# Pairing a nanobody with a strand of an RsmD methyltransferase

A protein strand poses two chemical problems for a binder. Its backbone offers hydrogen bonds that demand precise alignment, while its side chains present a surface that must be matched in shape and polarity. Here the strand was largely hydrophobic, flanked by aspartates, and belonged to an RsmD family RNA methyltransferase from Actinomycetes. The binder was a 118-residue nanobody.

Target sequence: APPDEPYDLVFLDPPYAVSDDDLREILLTLLSQGWLAEEALVTVERSTRGGEFRWPPGFDALRARRYGEGTFWYGRAASTCEDAR

Starting nanobody: EVQLQASGGGLVQPGGSLRLSCAASGISIDDYIMSWYRQAPGKQREVVATIILGFILLYQDSVEGRFTISRDMAKNTVYLQMNSLKPEDTAVYFCNAQDLDNLDIEYWGQGTQVTVSS

In silico complex, binder last:
């Protein structure tokens, strides 16, 4: 079960073999199961060669920042996150 | 038999650092949601940081930028690196393991005391 208070900050630094679709599913699961606080900040590191990371429903894209062969994709959980029903 | 052995606590001055270790036996930490919790005197236990599959890192706001959760698969051990410690971080810290596929399966380690005092 998720903790009594959800997390405010999330970092995903997956192995490059983990697909973008797998990552989106993880993010949706974290959101739907109440792991993420309203407006939680999420950082996803991906290979720069993999192109744009597309955020799943329920997340707002903020920015991306390239550092050599890696790109950090910054996003935020939207206010519609359910955690109290 | 599953055991989680937490260690690395101690007495430190404000601004100091400690690294907590949670050595697991009877499970592979790769199959579990691994978390650090803490409980200060007279307060409810609260989650501090969680690591899932080695790459999903979750933190409470109060410890962001100061605490880092990590793991070493060769030692089947989860770590909590605590920097810039404050008196408010004084608590007993507990390691927790929760099965990824069945969240009702949960194990707790014994606590390790962290005391931050001037």

All structures and binding effects described here were computed, not measured. Numbering is sequential along each chain and follows no antibody scheme.

In the starting model, the nanobody's CDR2 lay alongside the strand, with F55, L57 and Y59 forming backbone hydrogen bonds to target D13, F11, and D8 and L9, respectively. Each variant was compared with the parent sequence, meaning the best design up to that point.

## I33V/F55I

With I33V/F55I, the nanobody was predicted to bind far worse. In the parent, I33 of CDR1 had touched target W35, and the F55 ring had rested against target D13, P14, P15 and I26. The variant could not be placed reliably on the target, so its contacts and the share of each replacement remained unknown.

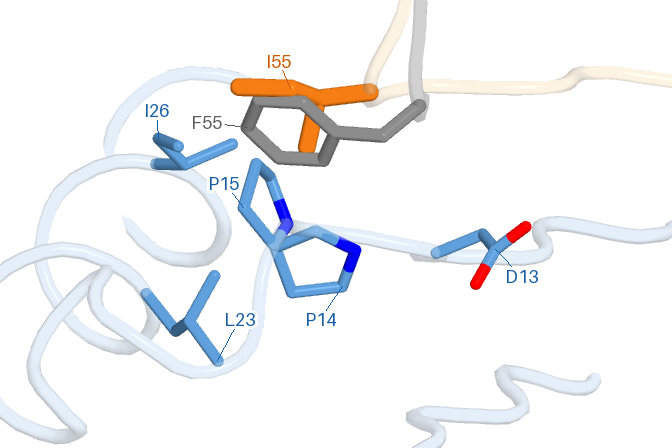
Binder F55I near target D13, P14, P15 and I26, with the old side chain in gray, the new one in orange and target residues in blue. Throughout, dashed lines are the polar contacts of just the one model drawn; only those that persist from model to model count as bonds in the text.

## I33V/L57F/N102D

I33V/L57F/N102D seemed to leave predicted affinity about where it was. Valine still reached target W35, and F57 kept leucine's backbone bond and packing with target F11. Position 102, in CDR3, made no lasting contact in either form. The parent sequence stayed.

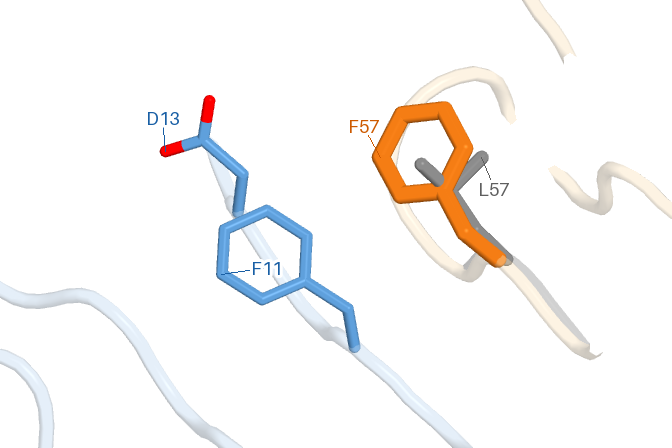
Binder L57F beside target F11 and D13.

## S28T/Y59W/Q98L

The next change was S28T/Y59W/Q98L, and its computed effect was a tighter hold. Y59 had leaned on target F11, whereas W59 covered target L9, V10 and F11 while preserving the backbone bonds. The broader indole plausibly suited this hydrophobic stretch, although it was not tested alone.

Position 28 in CDR1 had no steady contact before or after, and Q98L in CDR3 gave up a hydrogen bond to the backbone of target A1. This variant became the parent sequence.

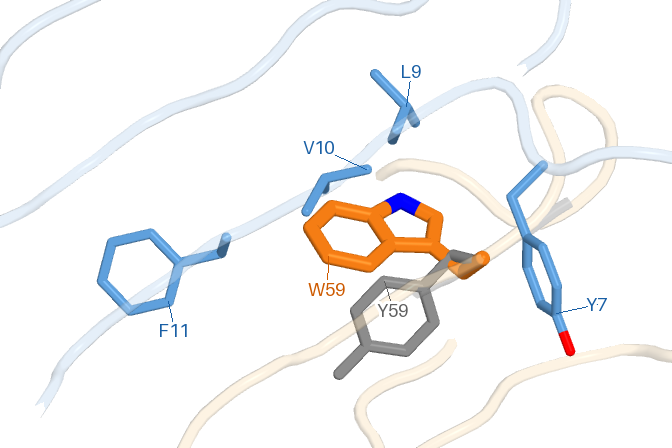
Binder Y59W with target Y7, L9, V10 and F11.

## I33V/W59Y/L98V

As far as modelled binding went, I33V/W59Y/L98V was detrimental. Tyrosine kept the backbone bonds, but its side chain met only target L9, and binder Q60 lost a hydrogen bond to the backbone of target E5. V33 still touched target W35, while V98 lost a marginal contact with target A1. Reduced coverage of the strand was a likely contributor.

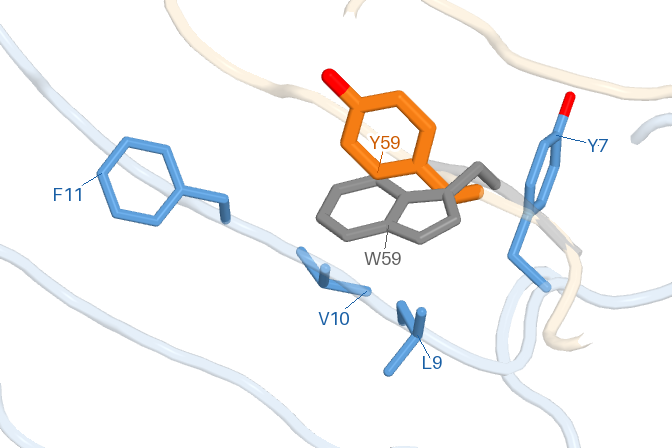
Binder W59Y with target Y7, L9, V10 and F11.

## F55Y/L57F

The F55Y/L57F variant's engagement with the target was predicted to intensify. Y55 met the same target residues as F55 had in the parent (D13, P14, P15, V18 and I26), and F57 stayed against target F11. Both backbone bonds survived.

Since the partners were unchanged, the contacts did not explain the gain. A closer fit between the rings of binder F57 and target F11 was possible, though L57F had brought no evident benefit in its earlier combination. Both replacements entered the parent sequence.

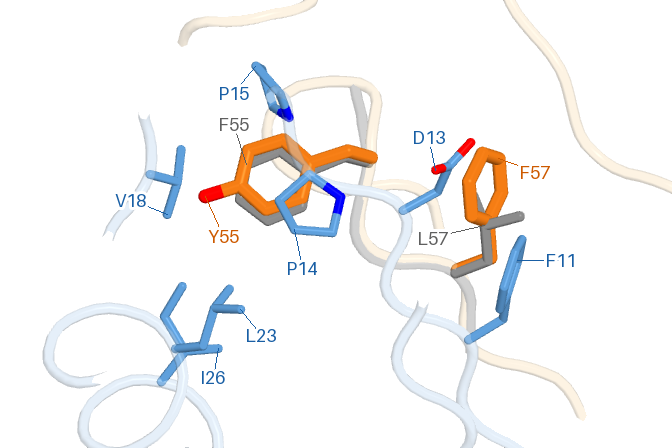
Binder F55Y/L57F with target F11, D13, P14, P15, V18 and I26.

## F57T/W59Y

Once F57T/W59Y was made, the binder was expected to bind far worse. The small, polar threonine retained the backbone bond to target F11 but no longer nestled against it. Y59 lost the bond to target D8 and the packing with L9 and V10. Backbone pairing apparently needed the support of substantial side chains. The parent sequence stood.

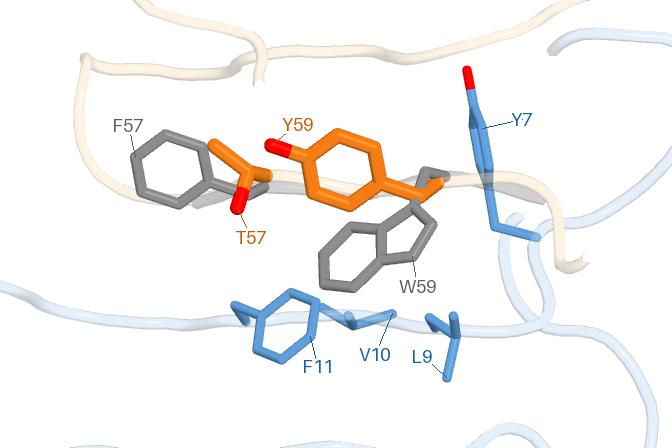
Binder F57T/W59Y along target Y7, L9, V10 and F11.

## I56M/L98V

It appeared from the models that I56M/L98V left affinity much lower. Methionine touched target L12 and I26 just as isoleucine had, but neighboring binder Y55 lost contact with I26. V98 merely grazed target A1. Isoleucine's branched side chain favors strand geometry, so the more flexible methionine may have unsettled this part of CDR2.

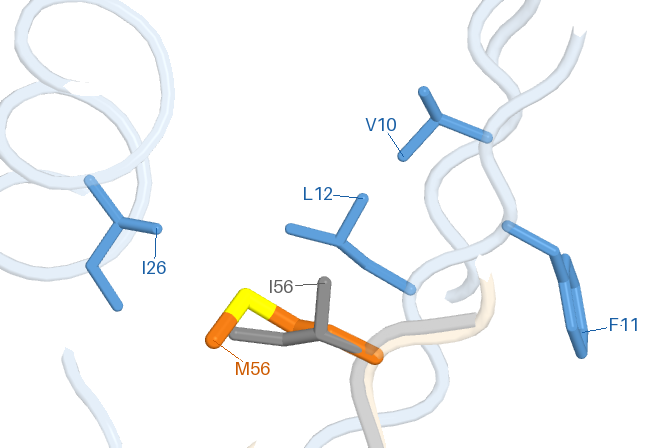
Binder I56M near target V10, F11, L12 and I26.

## T50H/L98I/L103G

For T50H/L98I/L103G, the predicted effect was a far looser hold. T50 in CDR2 had both hydrogen-bonded to and rested against target Y7, whereas L98 and L103 in CDR3 had hardly engaged the target. Histidine may have been too bulky at position 50, but no dependable complex emerged to show it.

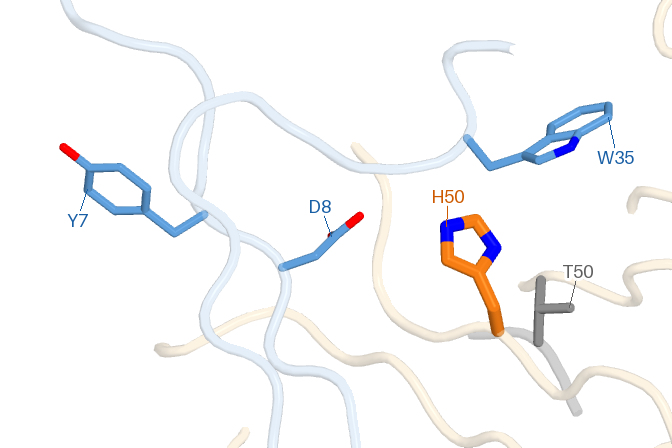
Binder T50H near target Y7, D8 and W35.

## Y55F/W59Y/D99P

For computed binding, Y55F/W59Y/D99P was unfavorable. F55 reproduced tyrosine's contacts, and position 99 in CDR3 had no steady target partner as either residue. The visible loss came at position 59, where tyrosine gave up the bond to target D8 and the packing with V10 and F11. Proline could also have altered the CDR3 backbone.

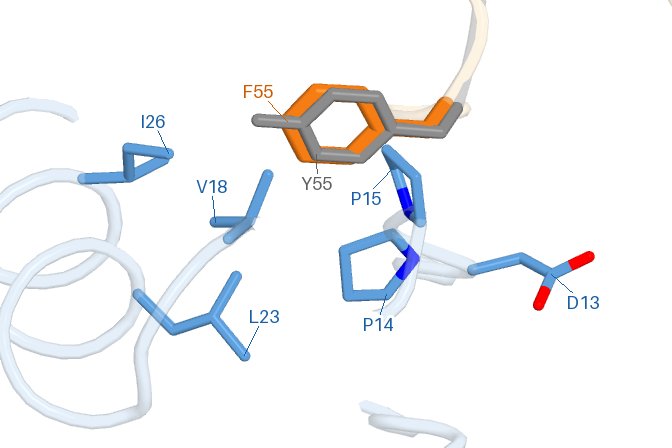
Binder Y55F with target D13, P14, P15, V18 and I26.

## S35F/F57L

The S35F/F57L variant's predicted engagement faded sharply. Binder S35 in CDR1 had only brushed target Y7, and its replacement reached target W35. L57 kept the backbone bond and packing with target F11, and binder Q60 gained contact with target Y7. These contacts offered no clear reason for the decline, though a large ring in place of serine might have crowded its surroundings.

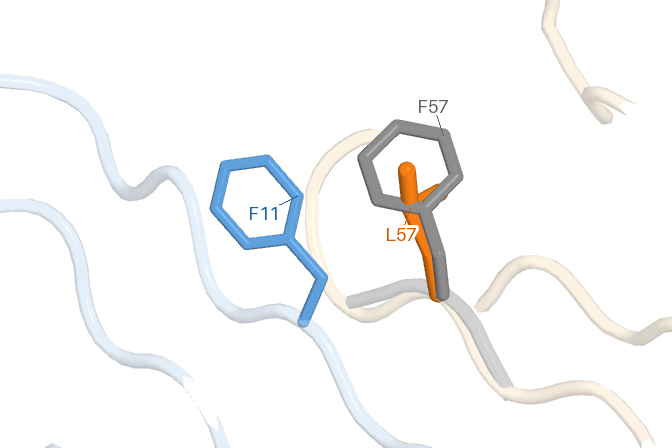
Binder F57L beside target F11.

## T50M/W59M/E106M

Given T50M/W59M/E106M, the nanobody was expected to bind much more weakly. M50 touched target Y7 and W35 but lacked threonine's hydrogen bond to Y7. M59 kept its backbone bonds yet covered only target L9. In CDR3, M106 reached target A1, which glutamate had not. The added nonpolar contacts apparently could not offset the losses.

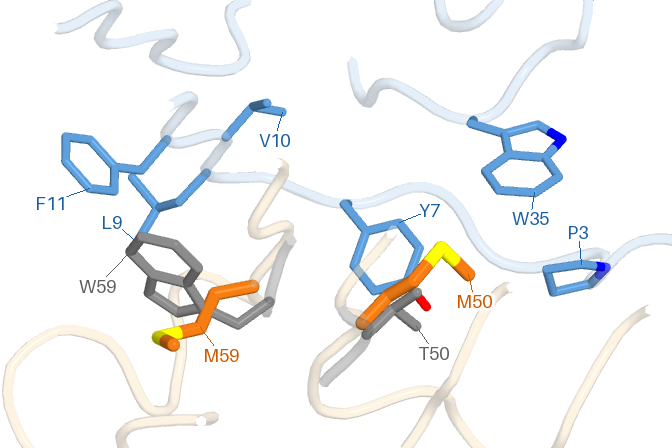
Binder T50M/W59M among target Y7, L9, V10, F11 and W35.

## I33V/S35P/W59E

I33V/S35P/W59E seemed to leave modelled affinity far lower. E59 lost all of tryptophan's packing and its bond to target D8, keeping only the backbone bond to L9. A carboxylate was probably a poor match for a hydrophobic surface beside an aspartate.

Binder Q60 gained contact with target Y7 but lost its bond to P6, and binder E64 left target L9. V33 still met target W35, while P35 had no steady partner and may have distorted the nanobody's own backbone.

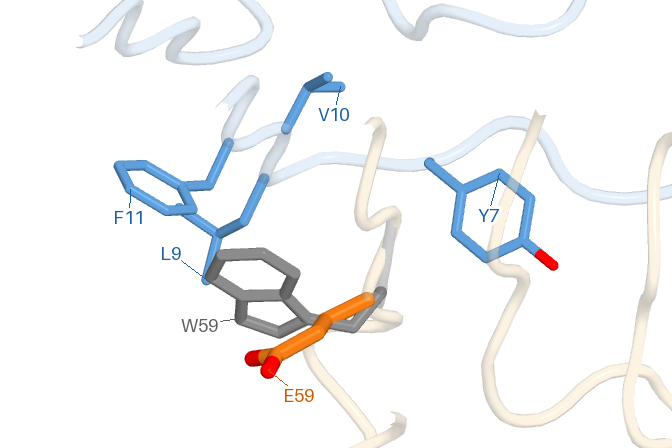
Binder W59E with target Y7, L9, V10 and F11.

## I33V/L100G/D104G

Here the change was I33V/L100G/D104G, and the predicted hold was tighter. V33 preserved isoleucine's contact with target W35, and neither CDR3 position touched the target steadily before or after. The contacts therefore left the gain unexplained, although the glycines might have let the loop settle more comfortably. All three replacements passed into the parent sequence.

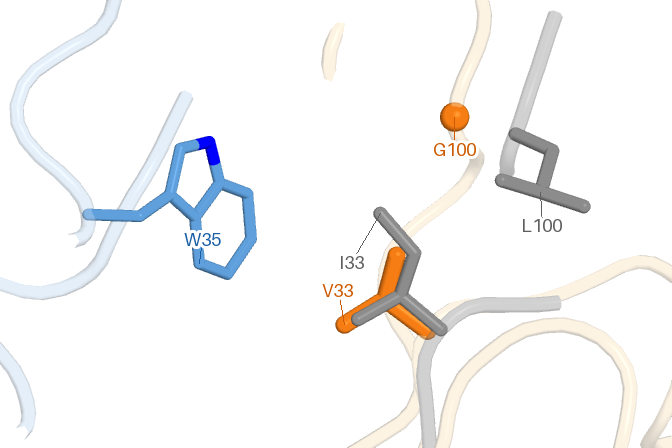
Binder I33V/L100G, shown with target W35.

## Y55I/F57M/L98M

In terms of predicted binding, Y55I/F57M/L98M was strongly detrimental. I55 kept the backbone bond and still touched target D13 and P14, but it fell short of P15, V18 and I26. M57 maintained the contacts with target F11, and M98 settled against target A1. Both variants carrying I55 had now fared badly, suggesting that this patch needed the reach and flat face of an aromatic ring.

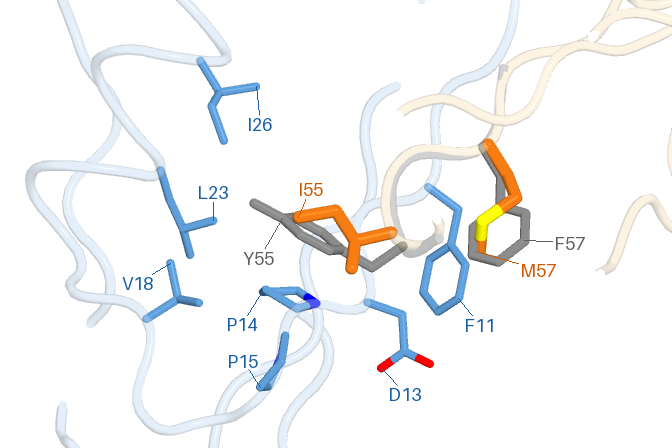
Binder Y55I/F57M with target F11, D13, P14, P15, V18 and I26.

## I52L/L58W/L98I

Engagement by the I52L/L58W/L98I variant was computed to fall steeply. In the parent's CDR2, I52 had contacted target W35 and L58 had fitted against target Y7 and V10, while L98 only skimmed target A1. Tryptophan may have overfilled the space at position 58, but the variant's placement was too uncertain to confirm that.

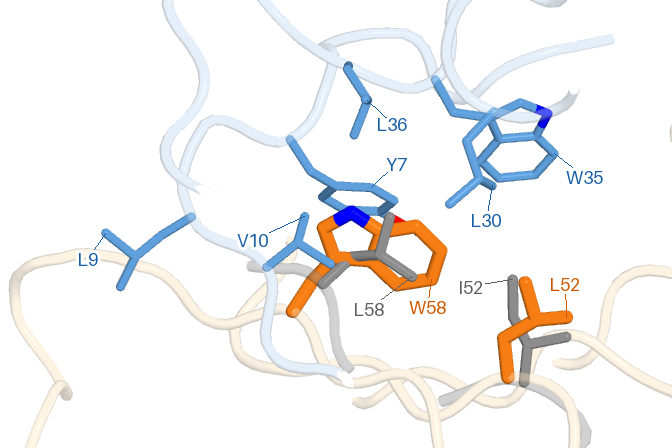
Binder I52L/L58W near target Y7, V10, L30 and W35.

## F57L/W59Y/L98Q

With F57L/W59Y/L98Q in place, the binder was predicted to bind worse. L57 kept its contacts with target F11, and Q98, like leucine, scarcely reached target A1. Y59 preserved the backbone bonds but again covered only target L9. Every variant that removed W59 had lost ground, though always alongside other replacements.

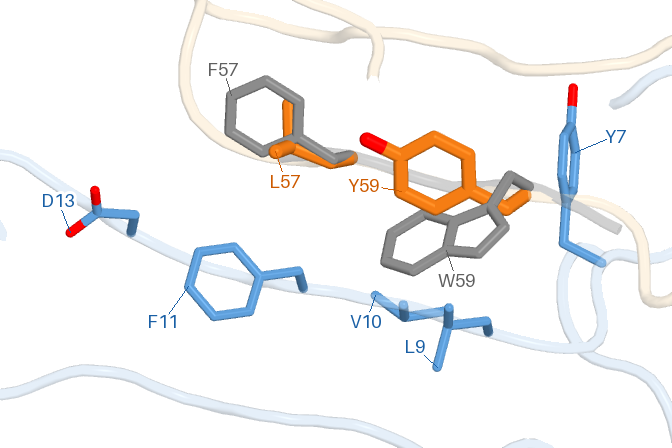
Binder F57L/W59Y along target L9, V10, F11 and D13.

## Y55F/L98R

Y55F/L98R appeared to leave computed affinity essentially unchanged. F55 matched tyrosine's contacts, suggesting that the ring mattered more than its hydroxyl. In place of leucine's faint contact with target A1, R98 hydrogen-bonded to the backbone of target P2 and touched P3, while binder Q60 gained contact with target Y7. These additions brought no net benefit, and the parent sequence was retained.

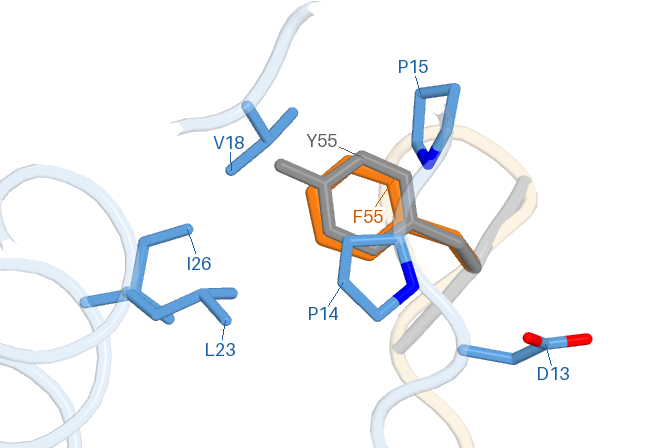
Binder Y55F with target D13, P14, P15, V18 and I26.

## The resulting design

The best design overall carried S28T/I33V/F55Y/L57F/Y59W/Q98L/L100G/D104G. It had a confidently modelled interface and was predicted to bind far better than the starting nanobody.

Final sequence: EVQLQASGGGLVQPGGSLRLSCAASGITIDDYVMSWYRQAPGKQREVVATIILGYIFLWQDSVEGRFTISRDMAKNTVYLQMNSLKPEDTAVYFCNALDGDNLGIEYWGQGTQVTVSS

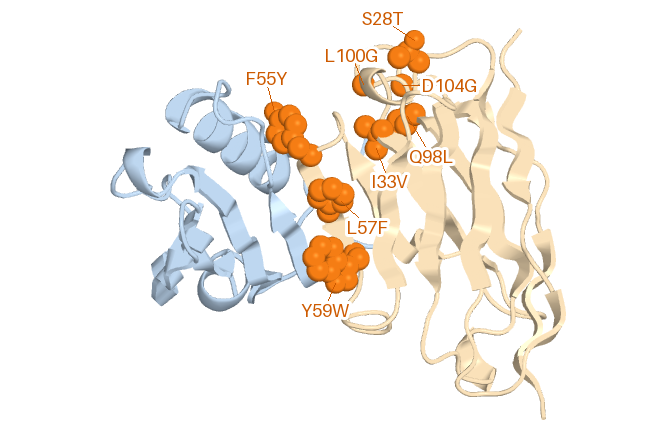
The whole final complex, with the target in pale blue, the binder in pale orange and side chains that differ from the start as orange spheres.

## What this target wants from a binder

The predictions favored a CDR2 that paired its backbone with target D8, L9, F11 and D13 and covered the adjoining surface with rings. That meant tyrosine or phenylalanine at binder position 55, against target P14, P15, V18 and I26, and tryptophan at 59, across target L9, V10 and F11. Position 57 needed a sizeable hydrophobic side chain against target F11, with phenylalanine in the best design.

Around these, the favored designs kept binder I56 against target I26, L58 against target Y7 and V10, and the small, hydrogen-bonding T50 at target Y7. Binder I52 and either valine or isoleucine at 33 met target W35.

The models argued against isoleucine at 55, threonine at 57, smaller or acidic residues at 59, methionine at 56, added bulk at 35, 50 or 58, and proline at 35. Extra contacts with the target's N-terminus showed no predicted payoff. Because replacements always came in groups, these preferences remain inferences about individual positions.